# Fitting a nanobody to a helix-and-loop site on PilT

A surface that mixes hydrophobic side chains, exposed backbone and charged groups poses several chemical problems at once. A binder must cover the nonpolar atoms while replacing the hydrogen bonds that polar groups would otherwise make with water. The target here, the bacterial twitching motility protein PilT, presented such a surface to a nanobody.

Target sequence: MRYLLDTHIFLWWIVDQPKLSAAAKCVIAAPDHEMYVSAASTWEMIIKSVIGKLSLPPSPEEFIRDQLRINRMLPLPITIEHSLTLATLPMIHKDPFDRMLIAQTIFEEMVLITDDPVIKNYQVNVFPSC

Starting nanobody: EVQLVESGGGVVQPGGSLRLSCAASGFTLSNRFMYWYRQAAGIERELIASIYSRDYTTYVDSVKGRFTISRDNSENTMYLQMNSLRAEDTGLYYCASAPITWDGDPEGAGYWGQGTLVTVSS

Modelled complex:
């Protein structure tokens, strides 16, 4: 099963956040599941780090690379087909990073791990994180 | 009050071993990101070892295979086992806990110890 992590779910996982449900932790930890982190999420994290809204201990880029490797998480690049899939999304959610994650989840036929209740209003497979 | 207190530094011959301790008080270090830094004279602090949530560890190349970071949650203490010490390992060793904050939401505060001196000389 291929899963795509919401940006803050990735951050919750790496800090072992109690709000992340036991079921979500089991899915993320299972060695036979493929956990993806989108370039949209790394882009968002770098922007927020640069503007001071996200603080990461090592250099942000080295930290993110290390966490992907340590947690056996697979990178998901953004493709033209992903961006074109945005045209099919209703204008429910306004955050462009979240909209890209939804589009990628649909196009790639993945399951999105998230706690965002607004995302359930899309035709997308969701695994609840809380 | 939150404190990180290092101990275990000293003078050792090349090839020797030391075990540094970092005792935490005022917070629980389990699942926190914890680090060892070292600072040689006239040089900026260098991150040398990290322990993350679920006890995943990373090392810089210069210490890989010689140093081991670990923690004992029951004693709220982090360790650095240093084997096969070299003259270039001489320096002041700091433990640290660095926060991850998201949109101003504190997942933890950043703390530093005072440092413990390690001297490797013949």
């Amino acid at each position: 099963m291929r899963y795509l992590l919401d940006t803050h779910i990735f951050l919750w996982w790496i800090v072992d956040q109690p709000k992340l449900s036991a079921a979500a932790k089991c899915v993320i930890a299972a060695p036979d599941h493929e956990m993806y982190v989108s370039a949209a999420s790394t882009w968002e994290m770098i922007i927020k780090s640069v503007i001071g809204k996200l603080s990461l201990p090592p250099s942000p880029e080295e930290f993110i690379r290390d966490q992907l490797r340590i947690n056996r998480m697979l990178p998901l690049p953004i493709t033209i087909e992903h961006s074109l899939t945005l045209a099919t999304l209703p204008m429910i959610h306004k955050d462009p990073f979240d909209r890209m994650l939804i589009a990628q989840t649909i196009f790639e036929e993945m399951v999105l791990i998230t706690d965002d209740p607004v995302i359930k209003n899309y035709q997308v497979n969701v695994f609840p994180s809380c | 009050e939150v404190q990180l207190v290092e101990s275990g530094g000293g003078v050792v011959q090349p090839g020797g071993s030391l075990r540094l301790s970092c005792a935490a008080s005022g917070f629980t270090l389990s699942n926190r990101f914890m680090y060892w830094y070292r600072q040689a004279a006239g040089i900026e602090r260098e991150l040398i070892a990290s322990i993350y949530s679920r006890d995943y560890t990373t090392y810089v190349d210069s210490v890989k295979g010689r140093f081991t970071i670990s923690r004992d949650n029951s004693e709220n203490t982090m360790y650095l086992q240093m084997n096969s010490l070299r003259a270039e390992d001489t320096g002041l060793y700091y433990c640290a806990s660095a926060p991850i904050t998201w949109d101003g939401d504190p997942e933890g505060a950043g703390y530093w110890g005072q440092g413990t001196l390690v001297t490797v000389s013949s």

Every structure and effect described here was computed from a model of the interface, not measured. Numbering runs sequentially along each chain rather than by an antibody scheme, and residues belong to the nanobody unless marked as the target's.

All three of the nanobody's binding loops met the target at the start. In CDR1, N31 hydrogen-bonded to target D16, and F33 lay against target I14, V15, P57 and F63. In CDR2, Y52 and Y56 covered target I70, while R54 formed a salt bridge with target D16. CDR3 supplied the hydrophobic I100 and W102 and paired its backbone with target K53 and S55. Each variant was made from, and compared with, the best design so far, called the baseline.

## 1. S53→P/T101→I

S53→P/T101→I left predicted affinity about the same, and the starting design remained the baseline. Proline kept the contact with target V15 but lost serine's hydrogen bond to the backbone of target I14. I101 preserved the backbone pairing with target S55 and added packing there. Elsewhere, N31 lost its bond to target D16, so gains and losses may have cancelled.

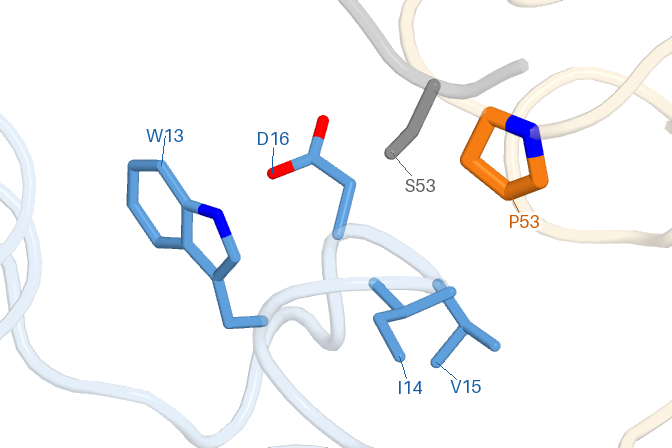
S53→P is shown with the old side chain in gray, the new one in orange and target W13, I14, V15 and D16 in blue. Throughout, dashed lines are the polar contacts of just the one model drawn; the text follows the consensus of the predictions, so the two can differ.

## 2. S53→K/I100→Y

With S53→K/I100→Y, computed binding went down. No reliable pose emerged, leaving only the old contacts to interpret. I100 had sat among target I14, V15, L56, P57 and F63, where a larger ring with a polar tip might fit poorly. Lysine also replaced a small hydrogen-bonding residue, however, and either change could have been responsible.

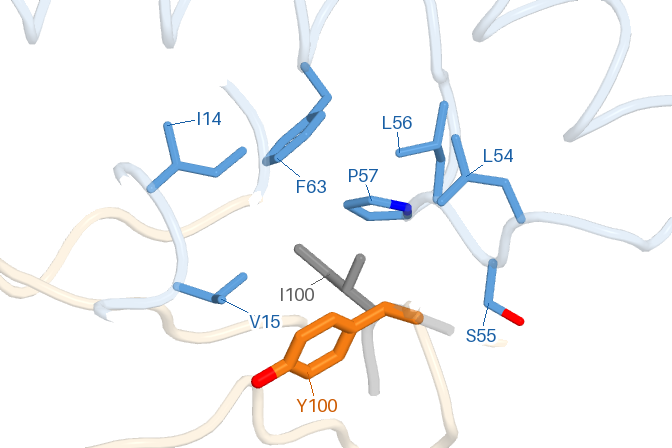
I100→Y is shown among target I14, V15, L56, P57 and F63.

## 3. R54→H/T101→Y

The calculation disfavored R54→H/T101→Y, and the placement of the nanobody was again uncertain. R54 had bonded to the backbone of target W13 and paired with the charge of target D16. A shorter, mostly neutral histidine would probably struggle to do both, although its effect could not be separated from that of the tyrosine.

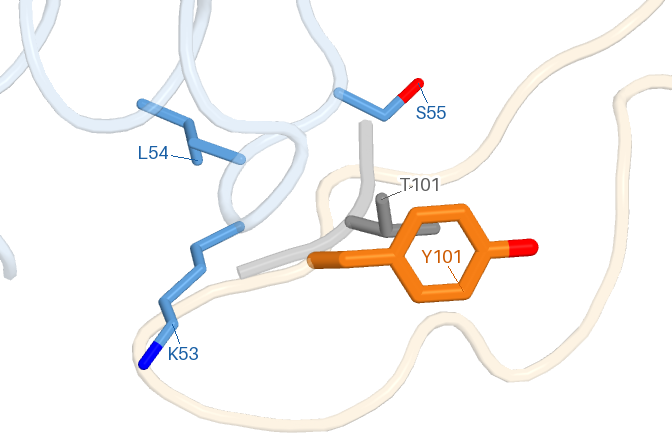
T101→Y appears beside target K53, L54 and S55.

## 4. Y52→I/E107→S

Computed binding held roughly steady with Y52→I/E107→S, so neither change was kept. The nanobody shifted, and I52 met target P57 in place of target F63 and I70. F33 reached target S55 and L56, while S53 lost its hydrogen bond, suggesting an exchange of comparable contacts. Position 107 had no consistent partner before or after.

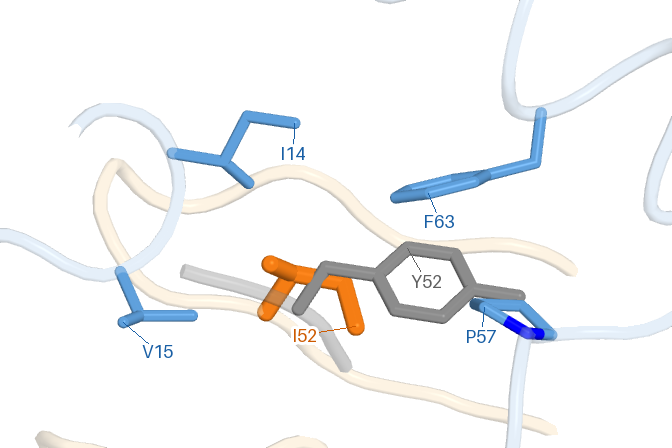
Y52→I is shown near target I14, V15, P57 and F63, with the old binder laid onto the new pose.

## 5. N31→R/Y56→H/P106→L

N31→R/Y56→H/P106→L made little difference to predicted affinity, and the baseline stood. R31 replaced a hydrogen bond to target D16 with a salt bridge, and H56 stayed on target I70. L106 reached target L11, while D105 gained a hydrogen bond to target W12. The contacts did not explain why these additions brought no benefit.

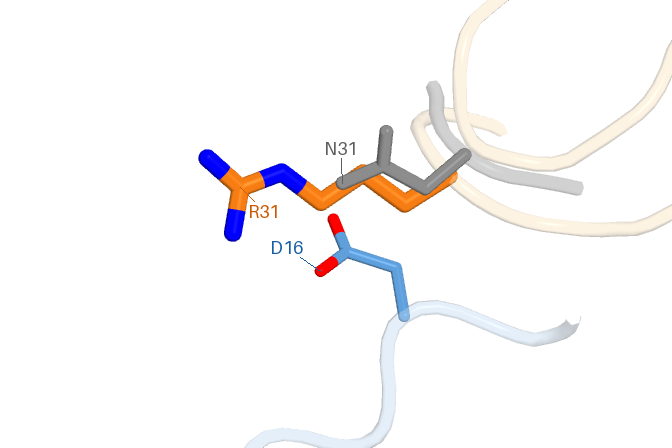
N31→R is drawn next to target D16.

## 6. A98→F/T101→I/P106→L

Predicted affinity rose sharply with A98→F/T101→I/P106→L, which became the baseline. Alanine had only grazed target P57, whereas F98 covered both target P57 and P58. I101 added packing against target S55, and L106 settled on target G52. W102 also exchanged a contact with target K48 for one with target W12.

Aromatic faces pack well on proline rings, and the other two changes had already appeared in neutral variants. F98 was therefore a plausible contributor, but the gain could be assigned only to the combination.

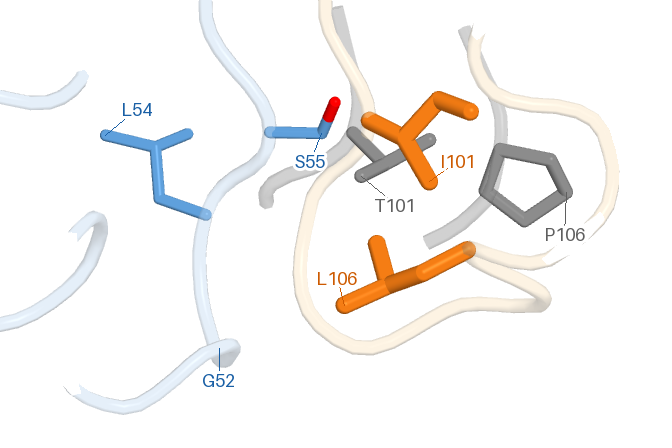
T101→I and P106→L are shown along target G52, L54 and S55.

## 7. S53→P/Y56→H

S53→P/Y56→H was strongly disfavored by the calculation. Proline again removed the hydrogen bond to target I14, although histidine still touched target I70. F33 also parted from target P57, and Y52 from target F63. Both changes had been tolerated in other combinations, so making them together in CDR2, or on this baseline, may have disturbed the neighboring aromatic packing.

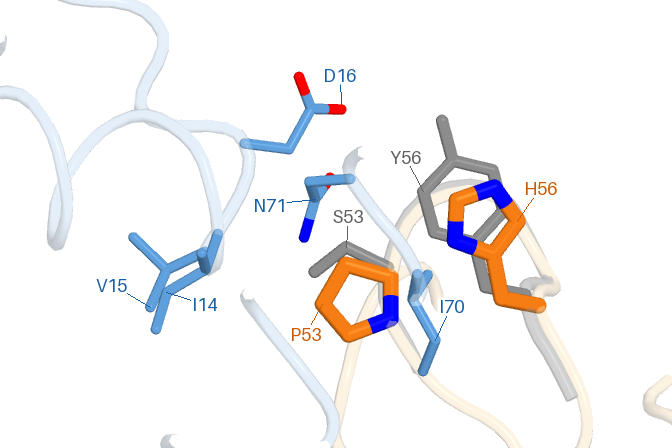
S53→P and Y56→H are shown with target I14, V15, D16, I70 and N71.

## 8. N31→L/Y56→N/L106→K

Predicted affinity fell with N31→L/Y56→N/L106→K. The leucine side chain at 31 could not hydrogen-bond to target D16, and K106 gave up the packing on target G52. N56 still reached target I70, but with less nonpolar surface to offer. Each change plausibly made a poorer match to the polarity of its surroundings.

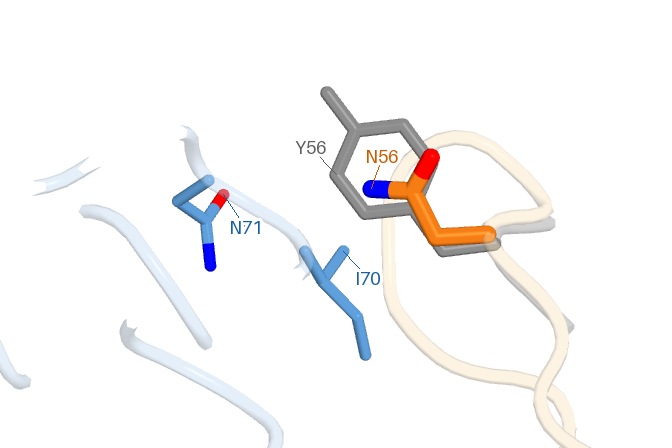
Y56→N appears beside target I70 and N71.

## 9. I101→Q/W102→L

Computed binding went down with I101→Q/W102→L. Glutamine retained both the backbone bond and the packing at target S55. Tryptophan had spanned target L11, W12 and L54, whereas leucine reached only the last of these. Losing the broad ring was the more visible explanation, though it was not tested alone, and F33 also lost touch with target P57.

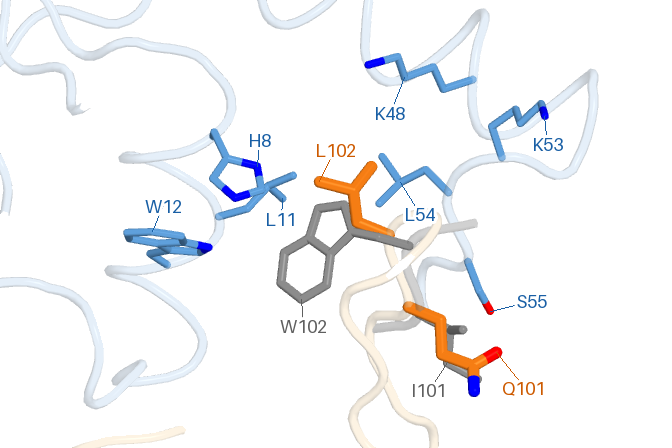
I101→Q and W102→L are drawn with target residues including L11, W12, L54 and S55.

## 10. F98→I/I101→V/A109→S

The calculation disfavored F98→I/I101→V/A109→S. I98 no longer lay against target P57 and P58, and S109 lost alanine's marginal contact with target S55. Valine preserved the interactions at position 101. A new salt bridge from D103 to target K48 did not make up the difference, consistent with a useful role for the ring at 98.

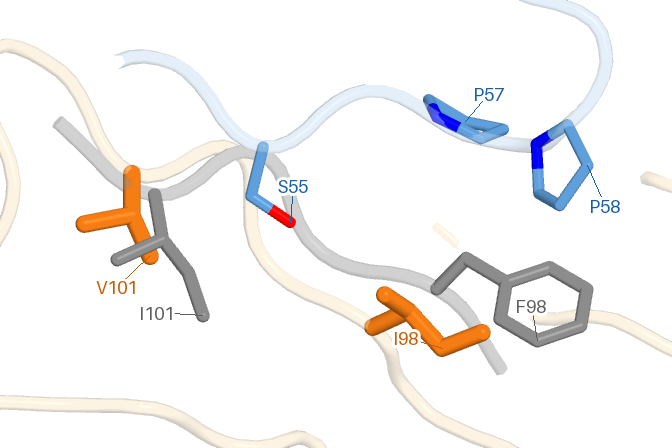
F98→I and I101→V are shown near target S55, P57 and P58.

## 11. Y52→F/L106→D

With Y52→F/L106→D, predicted affinity fell steeply, and the modelled pose was too uncertain to interpret. Y52 had rested on target F63 and I70, and L106 on target G52. Placing a carboxylate where leucine had packed could carry a large desolvation cost, but a role for the missing tyrosine hydroxyl could not be excluded.

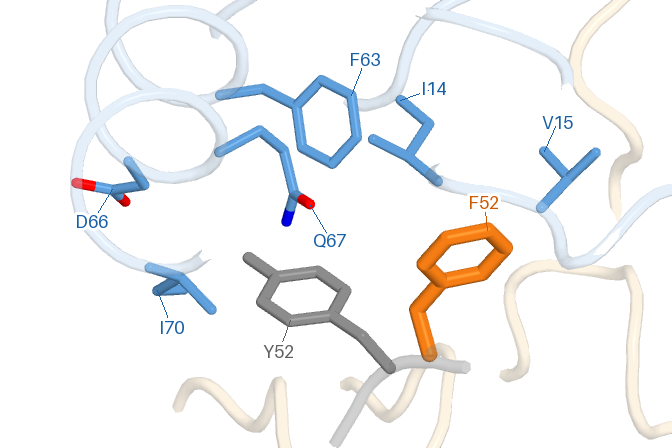
Y52→F is shown with target residues including F63, Q67 and I70.

## 12. S53→P/P99→A

Computed binding went up with S53→P/P99→A, and both changes entered the baseline. P99 had only brushed target S55, whereas the backbone of A99 hydrogen-bonded to it. P53 gave up the bond to target I14, but N31 now bonded to the backbone of target V15 and D16, and I100 reached target L11.

Replacing proline frees a backbone NH and relaxes a loop, which may have helped at position 99. Because S53→P had now accompanied neutral, unfavorable and favorable outcomes, its own value remained unclear.

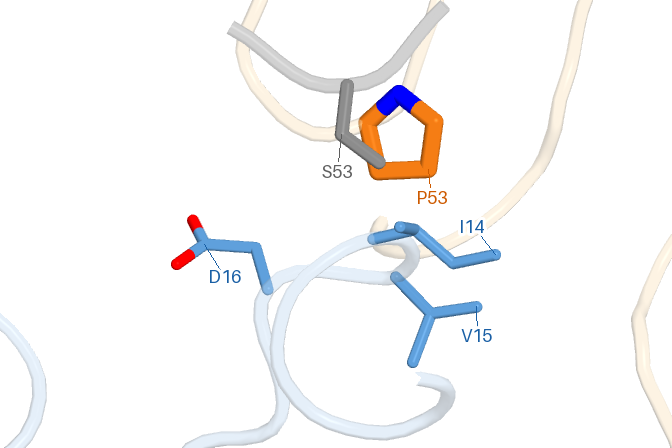
S53→P is drawn beside target I14, V15 and D16.

## 13. Y35→F/W102→Y

Y35→F/W102→Y was disfavored by the calculation. Position 35 stayed at the fringe of target P57. Y102 retained target H8, L11 and L54 but lost tryptophan's reach to target T7 and K48. Together with variant 9, this suggested that the size of the indole mattered, although both variants carried a second change.

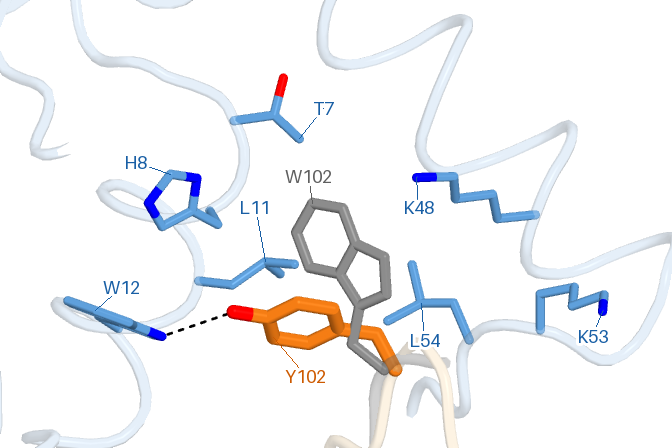
W102→Y appears among target T7, H8, L11, K48 and L54.

## 14. A99→I/I101→Y/A109→D

Computed binding went far down with A99→I/I101→Y/A109→D. All three positions had bordered target S55. I99 lost its hydrogen bond to that residue, Y101 retained only the backbone-to-backbone bond, and D109 made no lasting contact. N31 also lost its bonds to the target backbone. Added bulk or charge may have prevented a close approach to the target loop.

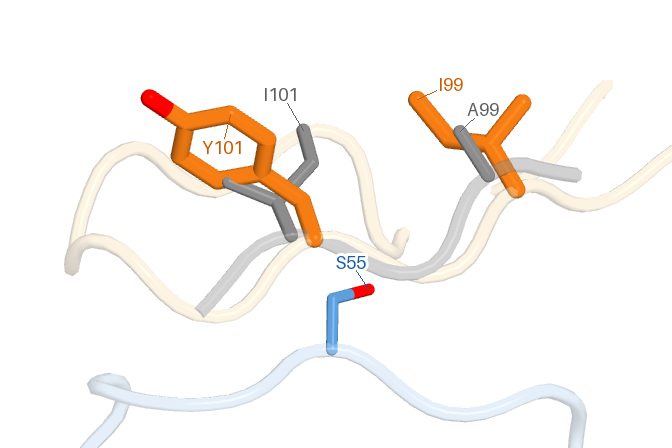
A99→I and I101→Y are shown with target S55.

## 15. A99→Y/D103→T

Predicted affinity fell with A99→Y/D103→T. Y99 kept the backbone bond to target S55, so a large side chain there did not necessarily break it. T103, however, lost the backbone pairing with target K53, and N31 lost its bonds to target V15 and D16. The branched threonine may have altered the local backbone shape.

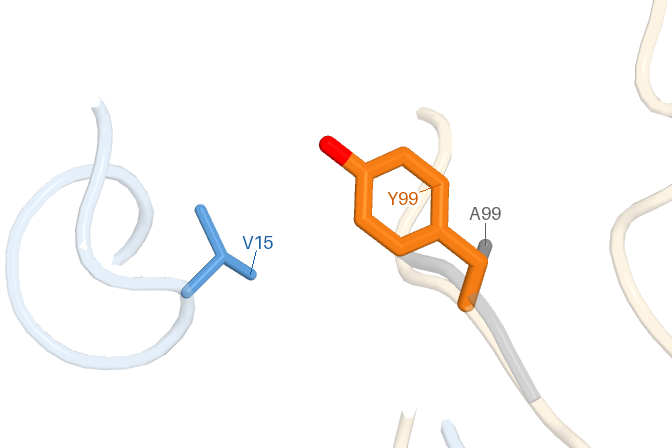
A99→Y is drawn with target V15.

## 16. Y52→V/R54→Y/F98→R

The calculation strongly disfavored Y52→V/R54→Y/F98→R and gave no dependable pose. In the baseline, Y52 had covered target I70, R54 had engaged target W13 and D16, and F98 had lain along target S55 through P58. Changing size or charge at all three patches probably removed too much support, but the cost of each was unknown.

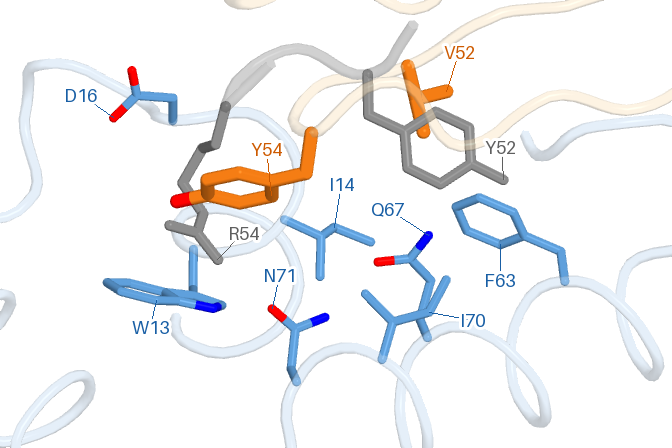
Y52→V and R54→Y are shown with target residues including W13, D16, F63 and I70.

## 17. N31→R/D105→N

Predicted affinity rose with N31→R/D105→N, which became the baseline. R31 traded hydrogen bonds to the target backbone for packing along target V15, D16 and P18, while position 105 had no steady contact in either form. Both changes made the nanobody more positive, which might have suited the region around target D16, although R31 formed no salt bridge here. N31→R had also appeared in the neutral variant 5, so any benefit from it may have depended on context.

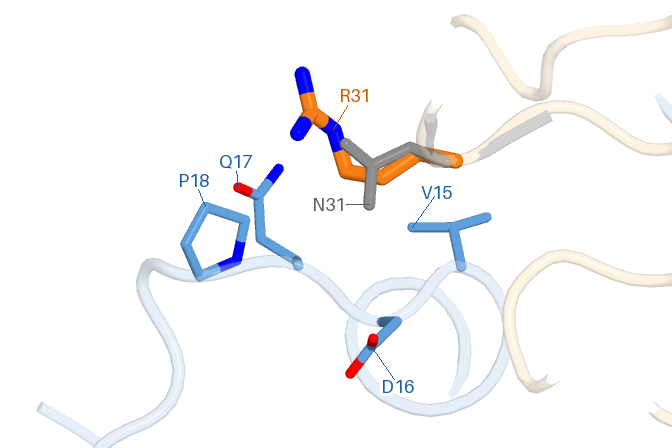
N31→R appears alongside target V15, D16, Q17 and P18.

## 18. P53→N/F98→L/A109→G

With P53→N/F98→L/A109→G, computed binding went down sharply. The nanobody shifted: N53 left target V15, and L98 kept target P57 but exchanged target P58 for target F63. R31 abandoned its previous partners for target I70. New hydrogen bonds from R32 to the backbone of target W13 and I14 apparently could not compensate for the rearrangement.

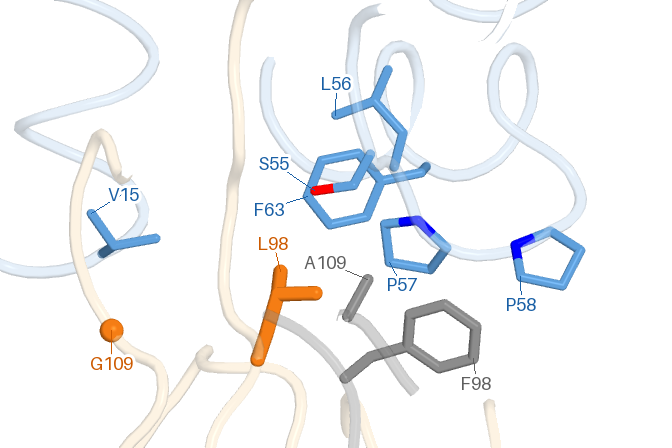
F98→L and A109→G are shown near target V15, S55, P57, P58 and F63.

## The final design and the demands of the site

Variant 17 was the best design overall, with predicted affinity far above that of the start. It carried N31→R/S53→P/A98→F/P99→A/T101→I/D105→N/P106→L, accumulated from variants 6, 12 and 17, and its interface was modelled with confidence.

Final nanobody: EVQLVESGGGVVQPGGSLRLSCAASGFTLSRRFMYWYRQAAGIERELIASIYPRDYTTYVDSVKGRFTISRDNSENTMYLQMNSLRAEDTGLYYCASFAIIWDGNLEGAGYWGQGTLVTVSS

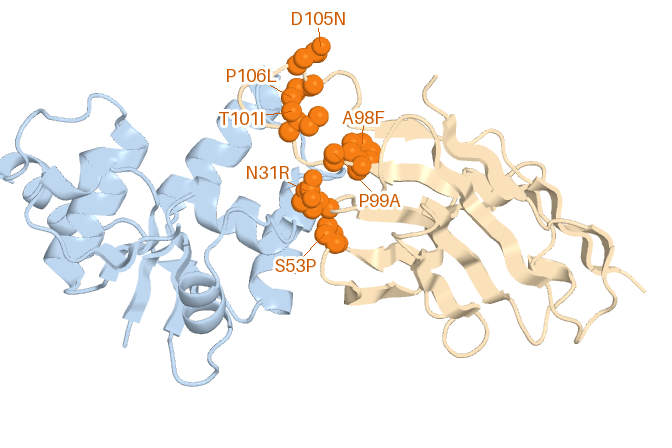
The final complex is shown with the target in pale blue, the nanobody in pale orange and the side chains that differ from the start as orange spheres.

The predictions favored a CDR3 that combined hydrophobic coverage with backbone pairing. That meant an aromatic ring at 98 over target P57 and P58, isoleucine at 100 in the hydrophobic center, tryptophan at 102 against target L11 and L54, and leucine at 106 along the target loop. Between these residues, the backbones of A99, I101 and D103 bonded to target S55 and K53. The other loops supplied aromatic cover, with F33 on target V15, P57 and F63 and with Y52 and Y56 on target I70, and placed arginines at 31 and 54 beside target D16.

Because the changes came in groups, these preferences at individual positions remained inferences. Within that limit, the predictions favored keeping large rings at 98 and 102 and arginine at 54, while avoiding charge at 106, extra bulk at 100 and changes that loosened the backbone pairing between CDR3 and the target loop.